Student: Which surface of the target, a ribonuclease P protein component from unclassified Elusimicrobiota, does this nanobody cover?

Target: MTEGLGFGPDARLLDRADFRAVFKEGKKTVGKWLILWHRAGPADRAPRLGLSVSSKVGGAVRRNRLKRLLRETFRLRRAQLAEGLSVVAYPRPGCPWTSRADAERDFLELLKRAGLLRA

Starting binder: QVQLQESGGGLVQAGGSLRLSCAASGTDIDIFAMGWYRQAPGKEREFVATILPVGITEYADSVKGRFTISRDNAKNTVYLQMNSLKPEDTAVYYCAVNLSYSYSYSEDDYYWGQGTQVTVSS

A model of the two together, with the target as the first chain:
């Protein structure tokens, strides 16, 4: 069972087939503290997020905090993401984030580098 | 440098069970697809099972319901639990890691273990 399958009434999460497609057919963009796997999709579909948070980042409290930081960042930036995007976010072991601003900086850096922000 | 070491093969009677292990070093396995393949004498290597990041699994039709792939990220090890074994499962079993998720499924970044023999007697 993957953590991160839910963030409110809208079903903006990747389903199991979408996770598979992102990992098997998509691209990987690697940063110091964050990895994004990502895949293009239909232009009329809103962007969707999956989370992959390893037990290597810490216990349940730490993992849930990192998930919350990433979900909130995604929610606030969703309108700026390429249409149809499926993205899986993986905070790397040792990730030092203590605030949403930390997560946002690393997330935006990778999105810009991968060309995943709308003009 | 990635190294994969398989173990757990052997001789087993039909209907029996074995668990194969694949210990990885040189990389953390939780960010890559890991898998098991097998090769019987005179045949090409064939897909058996894969486990993706986040724990999503897939199986060849011939082993569904009988084999289970799993991983222990703390031990950097992937397992294949093989139940209800049949003589047709006799093969050398190889562990593999797909090191690239960037550009489609290219074998350029696949790394293979040395293999472990499984022999199922009738």
């Amino acid at each position: 069972m993957t953590e991160g399958l839910g963030f409110g009434p809208d079903a903006r999460l990747l389903d199991r087939a979408d996770f598979r497609a992102v990992f098997k057919e998509g691209k990987k963009t690697v940063g110091k503290w964050l990895i994004l796997w990502h895949r293009a999709g239909p232009a009329d579909r809103a962007p969707r997020l999956g989370l992959s948070v390893s037990s290597k980042v810490g216990g349940a409290v730490r993992r849930n905090r990192l998930k919350r930081l990433l979900r909130e960042t995604f929610r606030l930036r969703r309108a700026q993401l390429a249409e149809g995007l499926s993205v899986v976010a993986y905070p790397r072991p040792g990730c030092p984030w203590t605030s949403r601003a930390d997560a946002e900086r690393d997330f935006l850096e990778l999105l810009k580098r991968a060309g995943l922000l709308r003009a | 440098q990635v190294q994969l070491q398989e173990s757990g093969g052997g001789l087993v009677q039909a209907g029996g069970s074995l668990r194969l292990s694949c210990a990885a070093s040189g990389t953390d396995i939780d960010i890559f697809a890991m898998g098991w393949y097998r090769q019987a004498p005179g045949k090409e290597r064939e897909f058996v099972a894969t486990i993706l990041p986040v724990g999503i699994t897939e199986y060849a039709d011939s082993v569904k319901g009988r084999f289970t792939i799993s991983r222990d990220n703390a031990k950097n090890t992937v397992y294949l639990q093989m139940n209800s074994l049949k003589p047709e499962d006799t093969a050398v079993y190889y562990c593999a890691v797909n090191l690239s998720y960037s550009y489609s499924y290219s074998e350029d970044d696949y790394y293979w273990g040395q293999g472990t023999q499984v022999t199922v007697s009738s």

Tutor: It covers helix and strand surfaces where the target's aromatic Phe19, Phe23, Trp37 and Tyr90 lie among basic side chains. Numbering is sequential along each chain, not an antibody scheme. All structures and outcomes here are predictions, and experiments might disagree.

Student: Round one makes the binder changes Asp30Glu/Ile31Pro/Val54Leu/Ser102Arg. In CDR1, Asp30 hydrogen-bonds to target Ser54 and Tyr90, and Ile31 touches Trp37 and Tyr90. CDR2's Val54 meets target Phe19, Phe23 and Ser52; CDR3's Ser102 grazes Gly26 and Lys27. Is this worth synthesizing for tighter binding?

Tutor: Likely yes: the predicted gain is large, making it the running best. Glu30 lies against target Ser54 and Tyr90, Pro31 against Ile35 and Tyr90, and Arg102 against Lys27. Leu54 keeps valine's partners and adds a backbone hydrogen bond to target Arg16. Fuller packing may help, but no single change can be credited.

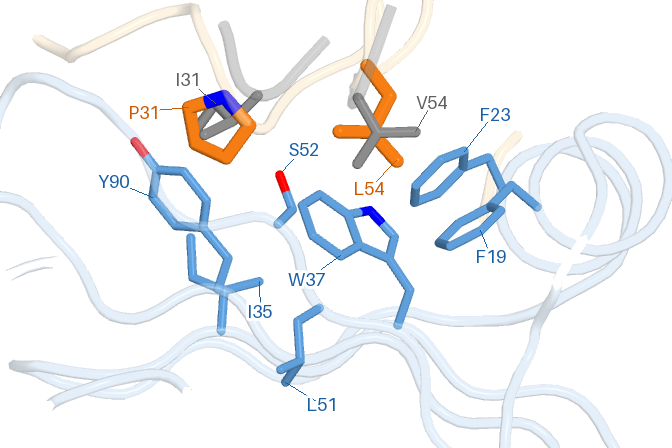
Val54Leu and Ile31Pro near target Phe19, Phe23, Ile35 and Tyr90, with old side chains gray, new ones orange and target residues blue. Only one of the repeated predictions is pictured each time, with dashes for its possible hydrogen bonds; the text counts only contacts that most of the models share.

Student: Round two is Glu30Gln/Tyr105Met. Glu30 hydrogen-bonds to target Ser54, while CDR3's Tyr105 brushes Lys24. Does this mature affinity?

Tutor: No, predicted affinity erodes sharply, and no reliable complex emerges. Removing an acid beside a basic surface may hurt, though either change could be responsible.

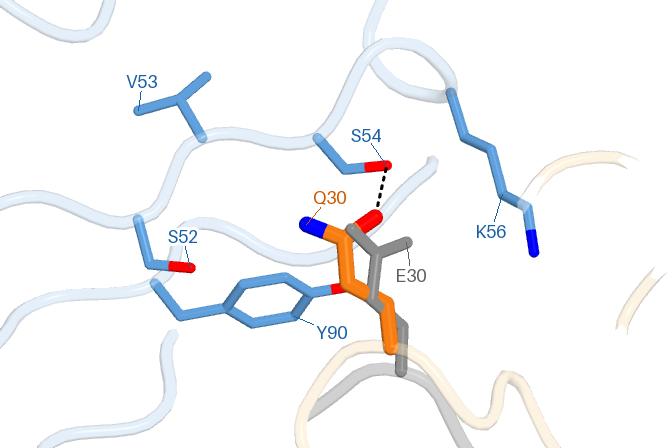
Glu30Gln near target Ser54, Lys56 and Tyr90.

Student: Round three is Leu54Gly/Tyr101Glu. Leu54 contacts target Phe19 and Phe23; CDR3's Tyr101 rests on target Lys27 and pairs backbones with Lys28. Is the hold reduced?

Tutor: Yes, the modelled hold is far weaker, with no dependable placement. Glycine has no side chain to cover those rings, a plausible cause.

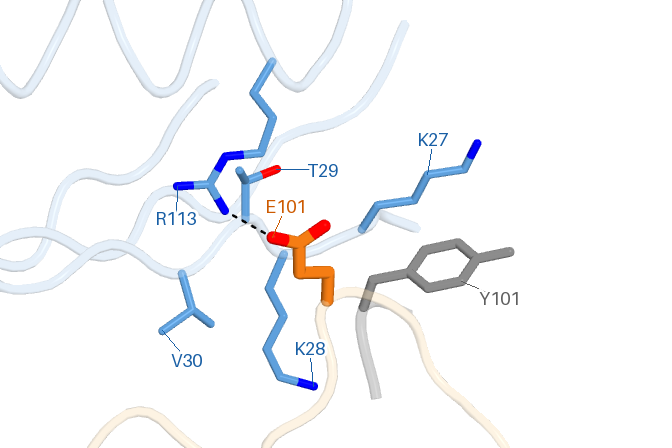
Tyr101Glu near target Lys27 and Lys28.

Student: Round four is Glu58Trp, replacing CDR2's salt bridges to target Arg20 and Lys24. Is that bad news for binding?

Tutor: Yes, predicted binding suffers badly, and the binder finds no convincing position. A bulky, neutral ring presumably cannot replace an acid between two positive charges.

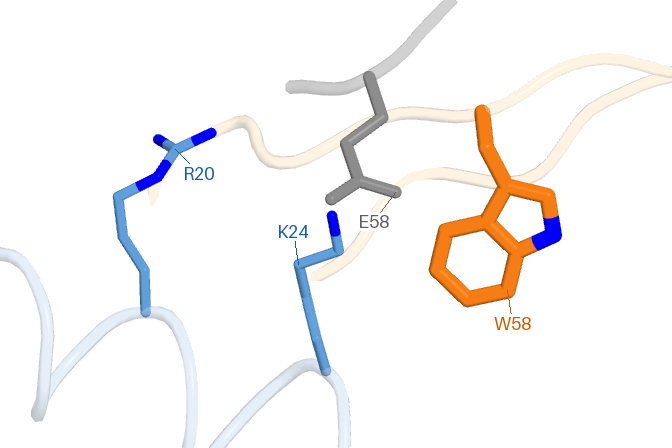
Glu58Trp near target Arg20 and Lys24.

Student: Round five tries Tyr101Glu alone, at the residue beside target Lys27 and Lys28. Is the association less stable?

Tutor: No, it is predicted to be more stable, and this becomes the running best. Glu101 keeps both contacts and adds a salt bridge to target Lys27, the likely benefit. That points to Leu54Gly as round three's problem.

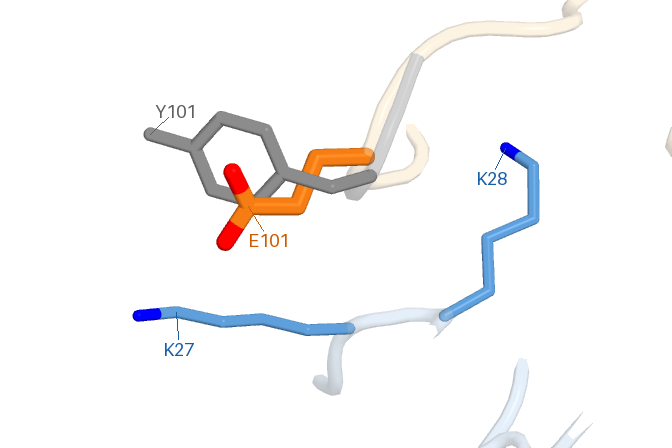
Tyr101Glu beside target Lys27 and Lys28.

Student: Round six is Pro53Ile/Leu54Phe/Ile56Val/Asn98Asp. Pro53 touches target Phe23 and Trp37, Leu54 and Ile56 share Phe19 and Phe23, and CDR3's Asn98 skims Lys28. Does the binder attach better?

Tutor: No, much less well in the prediction, which yields no trustworthy arrangement. Reshaping three CDR2 residues may spoil their fit, but Asn98Asp could also contribute.

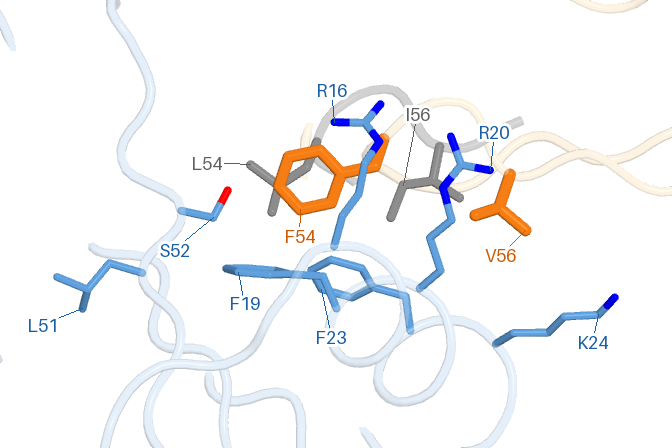
Leu54Phe and Ile56Val near target Phe19, Arg20 and Phe23.

Student: Round seven is Pro31Val/Thr57Trp. Pro31 contacts target Ile35, Tyr90 and Trp37; CDR2's Thr57 makes a backbone hydrogen bond to Arg20. Is it worth making?

Tutor: No, it is predicted to bind far worse. Val31 touches target Trp37 and Tyr90, and Trp57 leans on Arg16 without the Arg20 bond. Binder Asp28 and Phe32 also lose contacts, suggesting that CDR1 shifts.

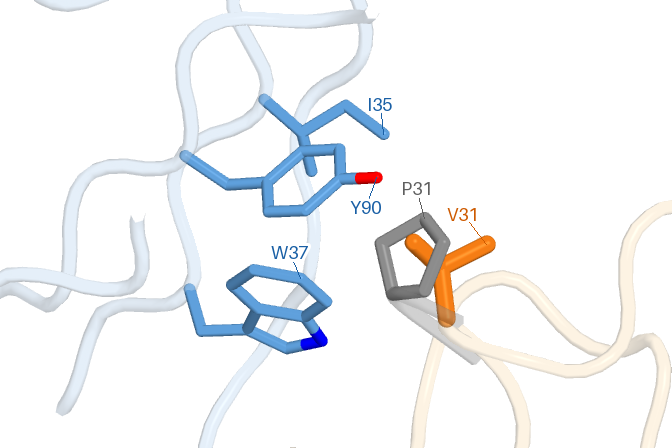
Pro31Val near target Ile35, Trp37 and Tyr90.

Student: Round eight is Pro53Leu/Ser100Gly. Pro53 sits against target Phe23 and Trp37, and CDR3's Ser100 bonds through its backbone to Lys28. Would this count as affinity maturation?

Tutor: Yes, predicted affinity rises, and both changes join the running best. Leu53 reaches target Phe23, Ser52 and Tyr90, Gly100 keeps the backbone bond, and binder Glu30 gains a hydrogen bond to Tyr90. Leucine may fill the space better, though its effect is not isolated.

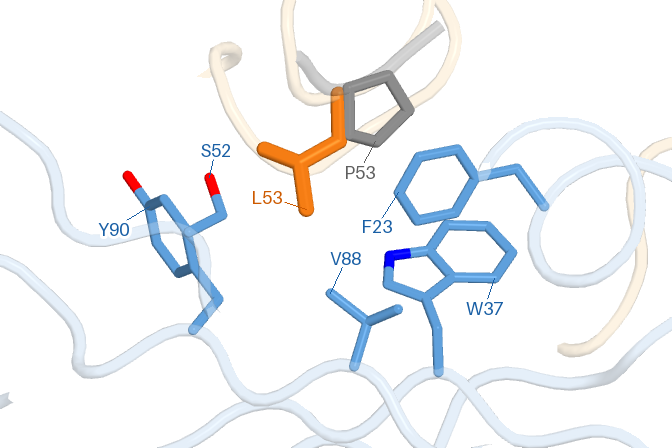
Pro53Leu near target Phe23, Trp37, Ser52 and Tyr90.

Student: Round nine is Asn98Asp alone, where asparagine only grazes target Lys28. Does it loosen the hold?

Tutor: Yes, greatly, by prediction. Asp98 gains a salt bridge and backbone hydrogen bond to target Lys28, but binder Glu101 loses its packing and salt bridge with Lys27. The new pairing may pull CDR3 out of a better arrangement.

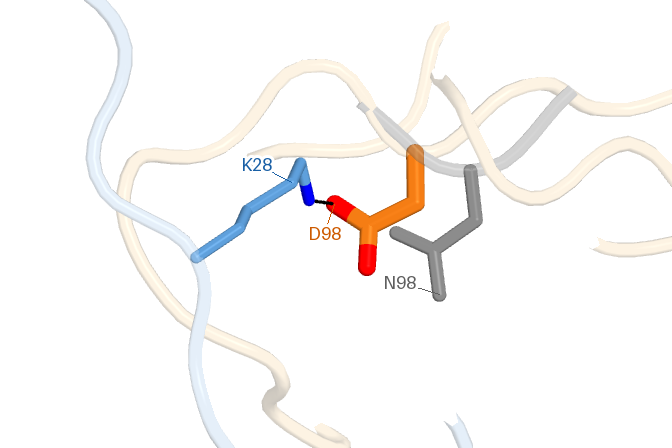
Asn98Asp beside target Lys28.

Student: Round ten is Glu58Trp/Tyr103Asp. Glu58 bridges target Arg20 and Lys24, and CDR3's Tyr103 lies against Lys24. Does that spell trouble?

Tutor: Yes, computed binding falls steeply. Trp58 touches target Arg20, Phe23 and Lys24, Asp103 has no steady partner, and binder Glu101 leaves Lys27. As in round four, the ring seems a poor substitute for charge.

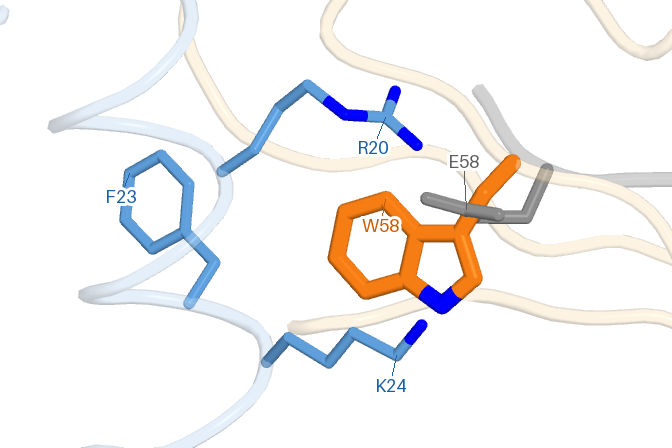
Glu58Trp near target Arg20, Phe23 and Lys24.

Student: Round eleven is Phe32Asn/Ala33Pro in CDR1. Phe32 contacts target Lys28 and Ile35; Ala33 has no lasting contact. Is the complex destabilized?

Tutor: No, its predicted stability improves, so this is the running best. Asn32 hydrogen-bonds to target Lys28, Pro33 meets Trp37, and binder Glu30 gains a salt bridge to Lys56. Together these apparently outweigh losses that include Glu101's bridge to target Lys27.

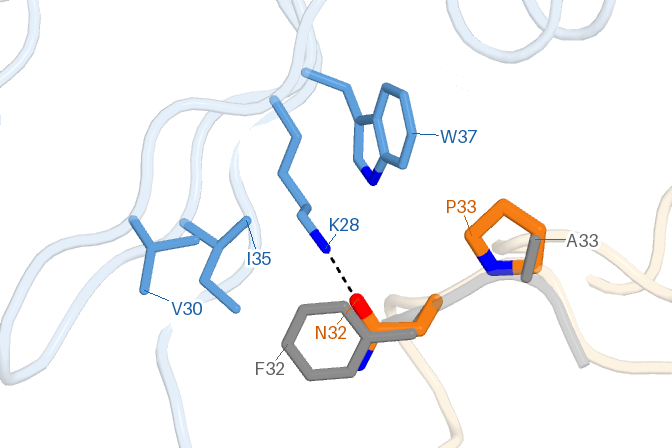
Phe32Asn and Ala33Pro near target Lys28, Ile35 and Trp37.

Student: Round twelve is Leu99Thr/Tyr103Lys in CDR3. Leu99 brushes target Lys28, and Tyr103 rests on Lys24. Is attachment better?

Tutor: No, it is expected to attach less well. Thr99 stays marginal, Lys103 finds no steady partner, and binder Glu101 and Glu30 lose their bonds to target Lys28 and Lys56, respectively. Lysine may be unwelcome on this basic face.

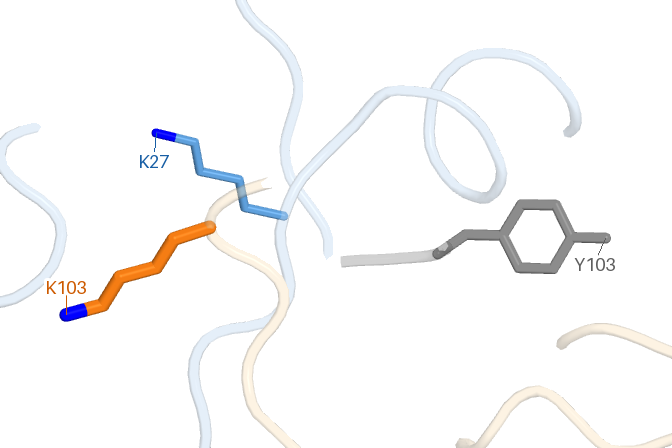
Tyr103Lys near target Lys27, with the old binder laid onto the new pose.

Student: Round thirteen is Ile56Thr. Isoleucine covers target Phe19, Arg20 and Phe23. Is this one worth synthesizing?

Tutor: No, its predicted binding is weaker. Thr56 retains only target Arg20, suggesting that a smaller, polar side chain cannot cover the two rings.

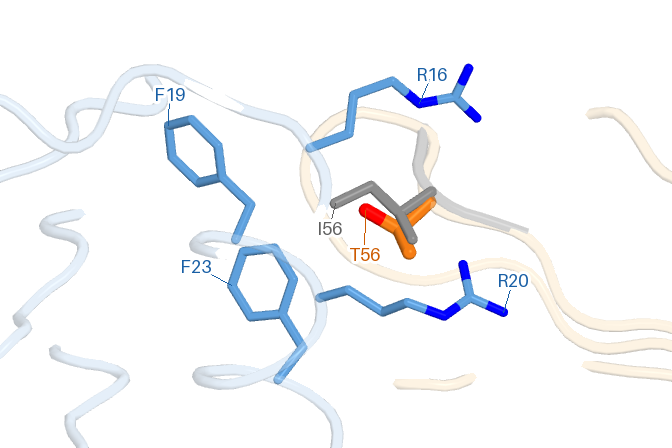
Ile56Thr near target Phe19, Arg20 and Phe23.

Student: Round fourteen is Asp28Arg/Ile56Thr/Glu58Val/Tyr105Asp. CDR1's Asp28 pairs with target Lys56, Ile56 covers the phenylalanines, Glu58 bridges Arg20 and Lys24, and Tyr105 skims Lys24. Does affinity mature?

Tutor: No, predicted affinity drops heavily, with no credible docking. Losing both salt-bridging acids probably compounds the cost of Thr56.

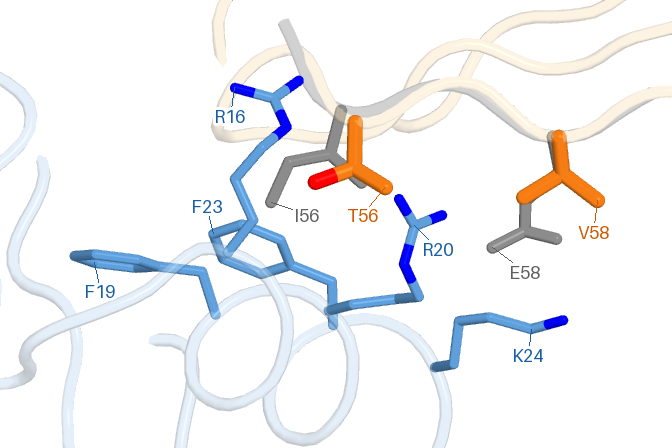
Ile56Thr and Glu58Val near target Phe19, Arg20, Phe23 and Lys24, with the variant laid onto the earlier design's pose.

Student: Round fifteen is Leu54Pro/Ile56Arg, at two residues touching target Phe19 and Phe23. Does the grip weaken?

Tutor: Yes, the modelled grip is far weaker and the placement uncertain. Proline may distort CDR2, while arginine brings positive charge near target Arg20.

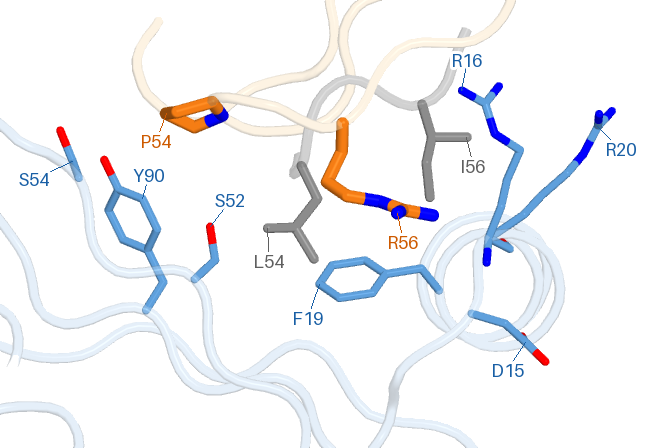
Ile56Arg and Leu54Pro near target Arg16, Phe19 and Arg20.

Student: Round sixteen is Pro31Gly/Leu52Phe/Gly100Glu/Tyr105Ile. Pro31 contacts target Ile35, Trp37 and Tyr90, CDR2's Leu52 touches Phe23, Gly100 bonds to Lys28, and Tyr105 grazes Lys24. Is it bad news?

Tutor: Yes, predicted binding suffers greatly. Phe52 adds target Trp37, but Gly31 and Glu100 make only glancing contacts and Ile105 has no steady one. Binder Glu30 loses bonds to target Lys56 and Tyr90, perhaps because glycine loosens CDR1.

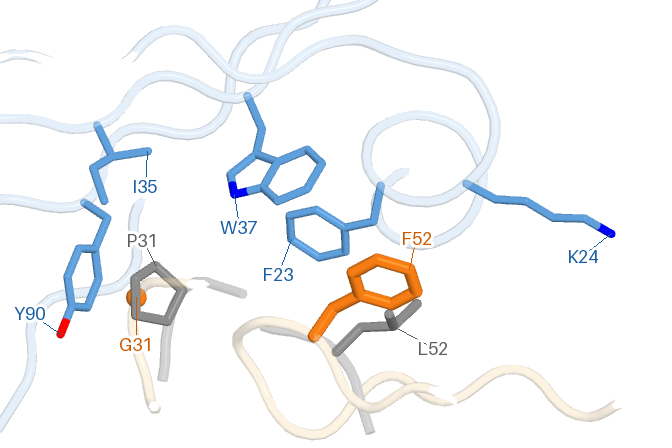
Pro31Gly and Leu52Phe near target Phe23, Ile35, Trp37 and Tyr90.

Student: Round seventeen is Glu30Tyr/Asn98Ala/Leu99Ile/Tyr105Trp. Glu30 bonds to target Ser54, Tyr90 and Lys56; the others lightly touch Lys28 or Lys24. Is the association less stable?

Tutor: Yes, far less in the model, which settles on no clear pose. Losing Glu30's polar network is a plausible but unisolated cause.

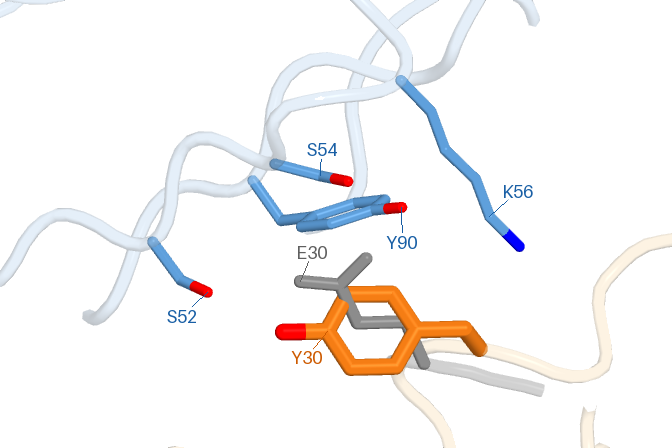
Glu30Tyr near target Ser54, Lys56 and Tyr90.

Student: Round eighteen is Pro33Arg/Glu58Asp. Pro33 rests on target Trp37, and Glu58 bridges Arg20 and Lys24. Does it attach better?

Tutor: No, less well by prediction. Arg33 keeps target Trp37 and hydrogen-bonds to the backbone of Phe23 and Gly26. Asp58 bridges only Lys24, perhaps being too short to reach Arg20 too.

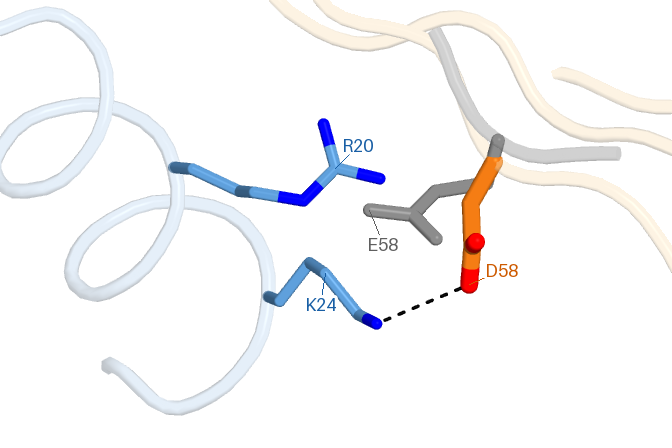
Glu58Asp near target Arg20 and Lys24.

Student: Which design is best overall?

Tutor: Round eleven's, which also carries the changes from rounds one, five and eight. It is predicted to bind far better than the start, with a confidently modelled interface.

Final binder: QVQLQESGGGLVQAGGSLRLSCAASGTDIEPNPMGWYRQAPGKEREFVATILLLGITEYADSVKGRFTISRDNAKNTVYLQMNSLKPEDTAVYYCAVNLGERYSYSEDDYYWGQGTQVTVSS

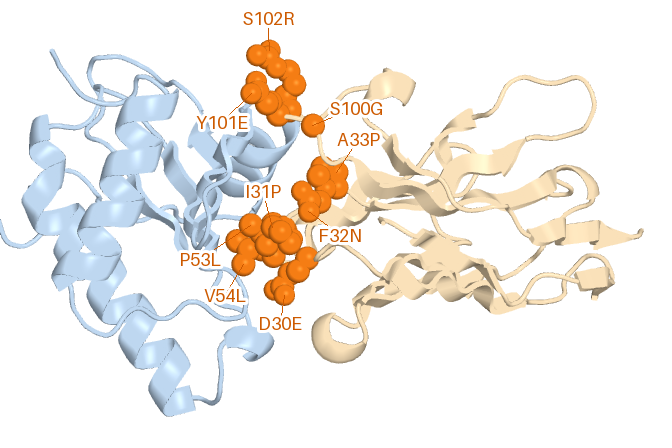
The final complex, with the target pale blue, the binder pale orange and side chains that differ from the start as orange spheres.

Student: What does this target want from a binder?

Tutor: The predictions favor an aliphatic CDR2 core, with Leu52, Leu53, Leu54 and Ile56 over the target's Phe19 and Phe23 patch, and CDR1 prolines at 31 and 33 against target Ile35, Tyr90 and Trp37. Acids flank this core: binder Asp28 and Glu30 at target Lys56 and Tyr90, and Glu58 spanning Arg20 and Lys24. Binder Asn32 and the backbones of Gly100 and Glu101 hold target Lys28, while Tyr103 covers Lys24. Several of these preferences rest on grouped changes.

The predictions disfavor small or polar residues in the core, removing those acids, and tryptophan at binder position 58. Extra negative charge needs care too: Asp98 gains a salt bridge, yet predicted binding falls sharply.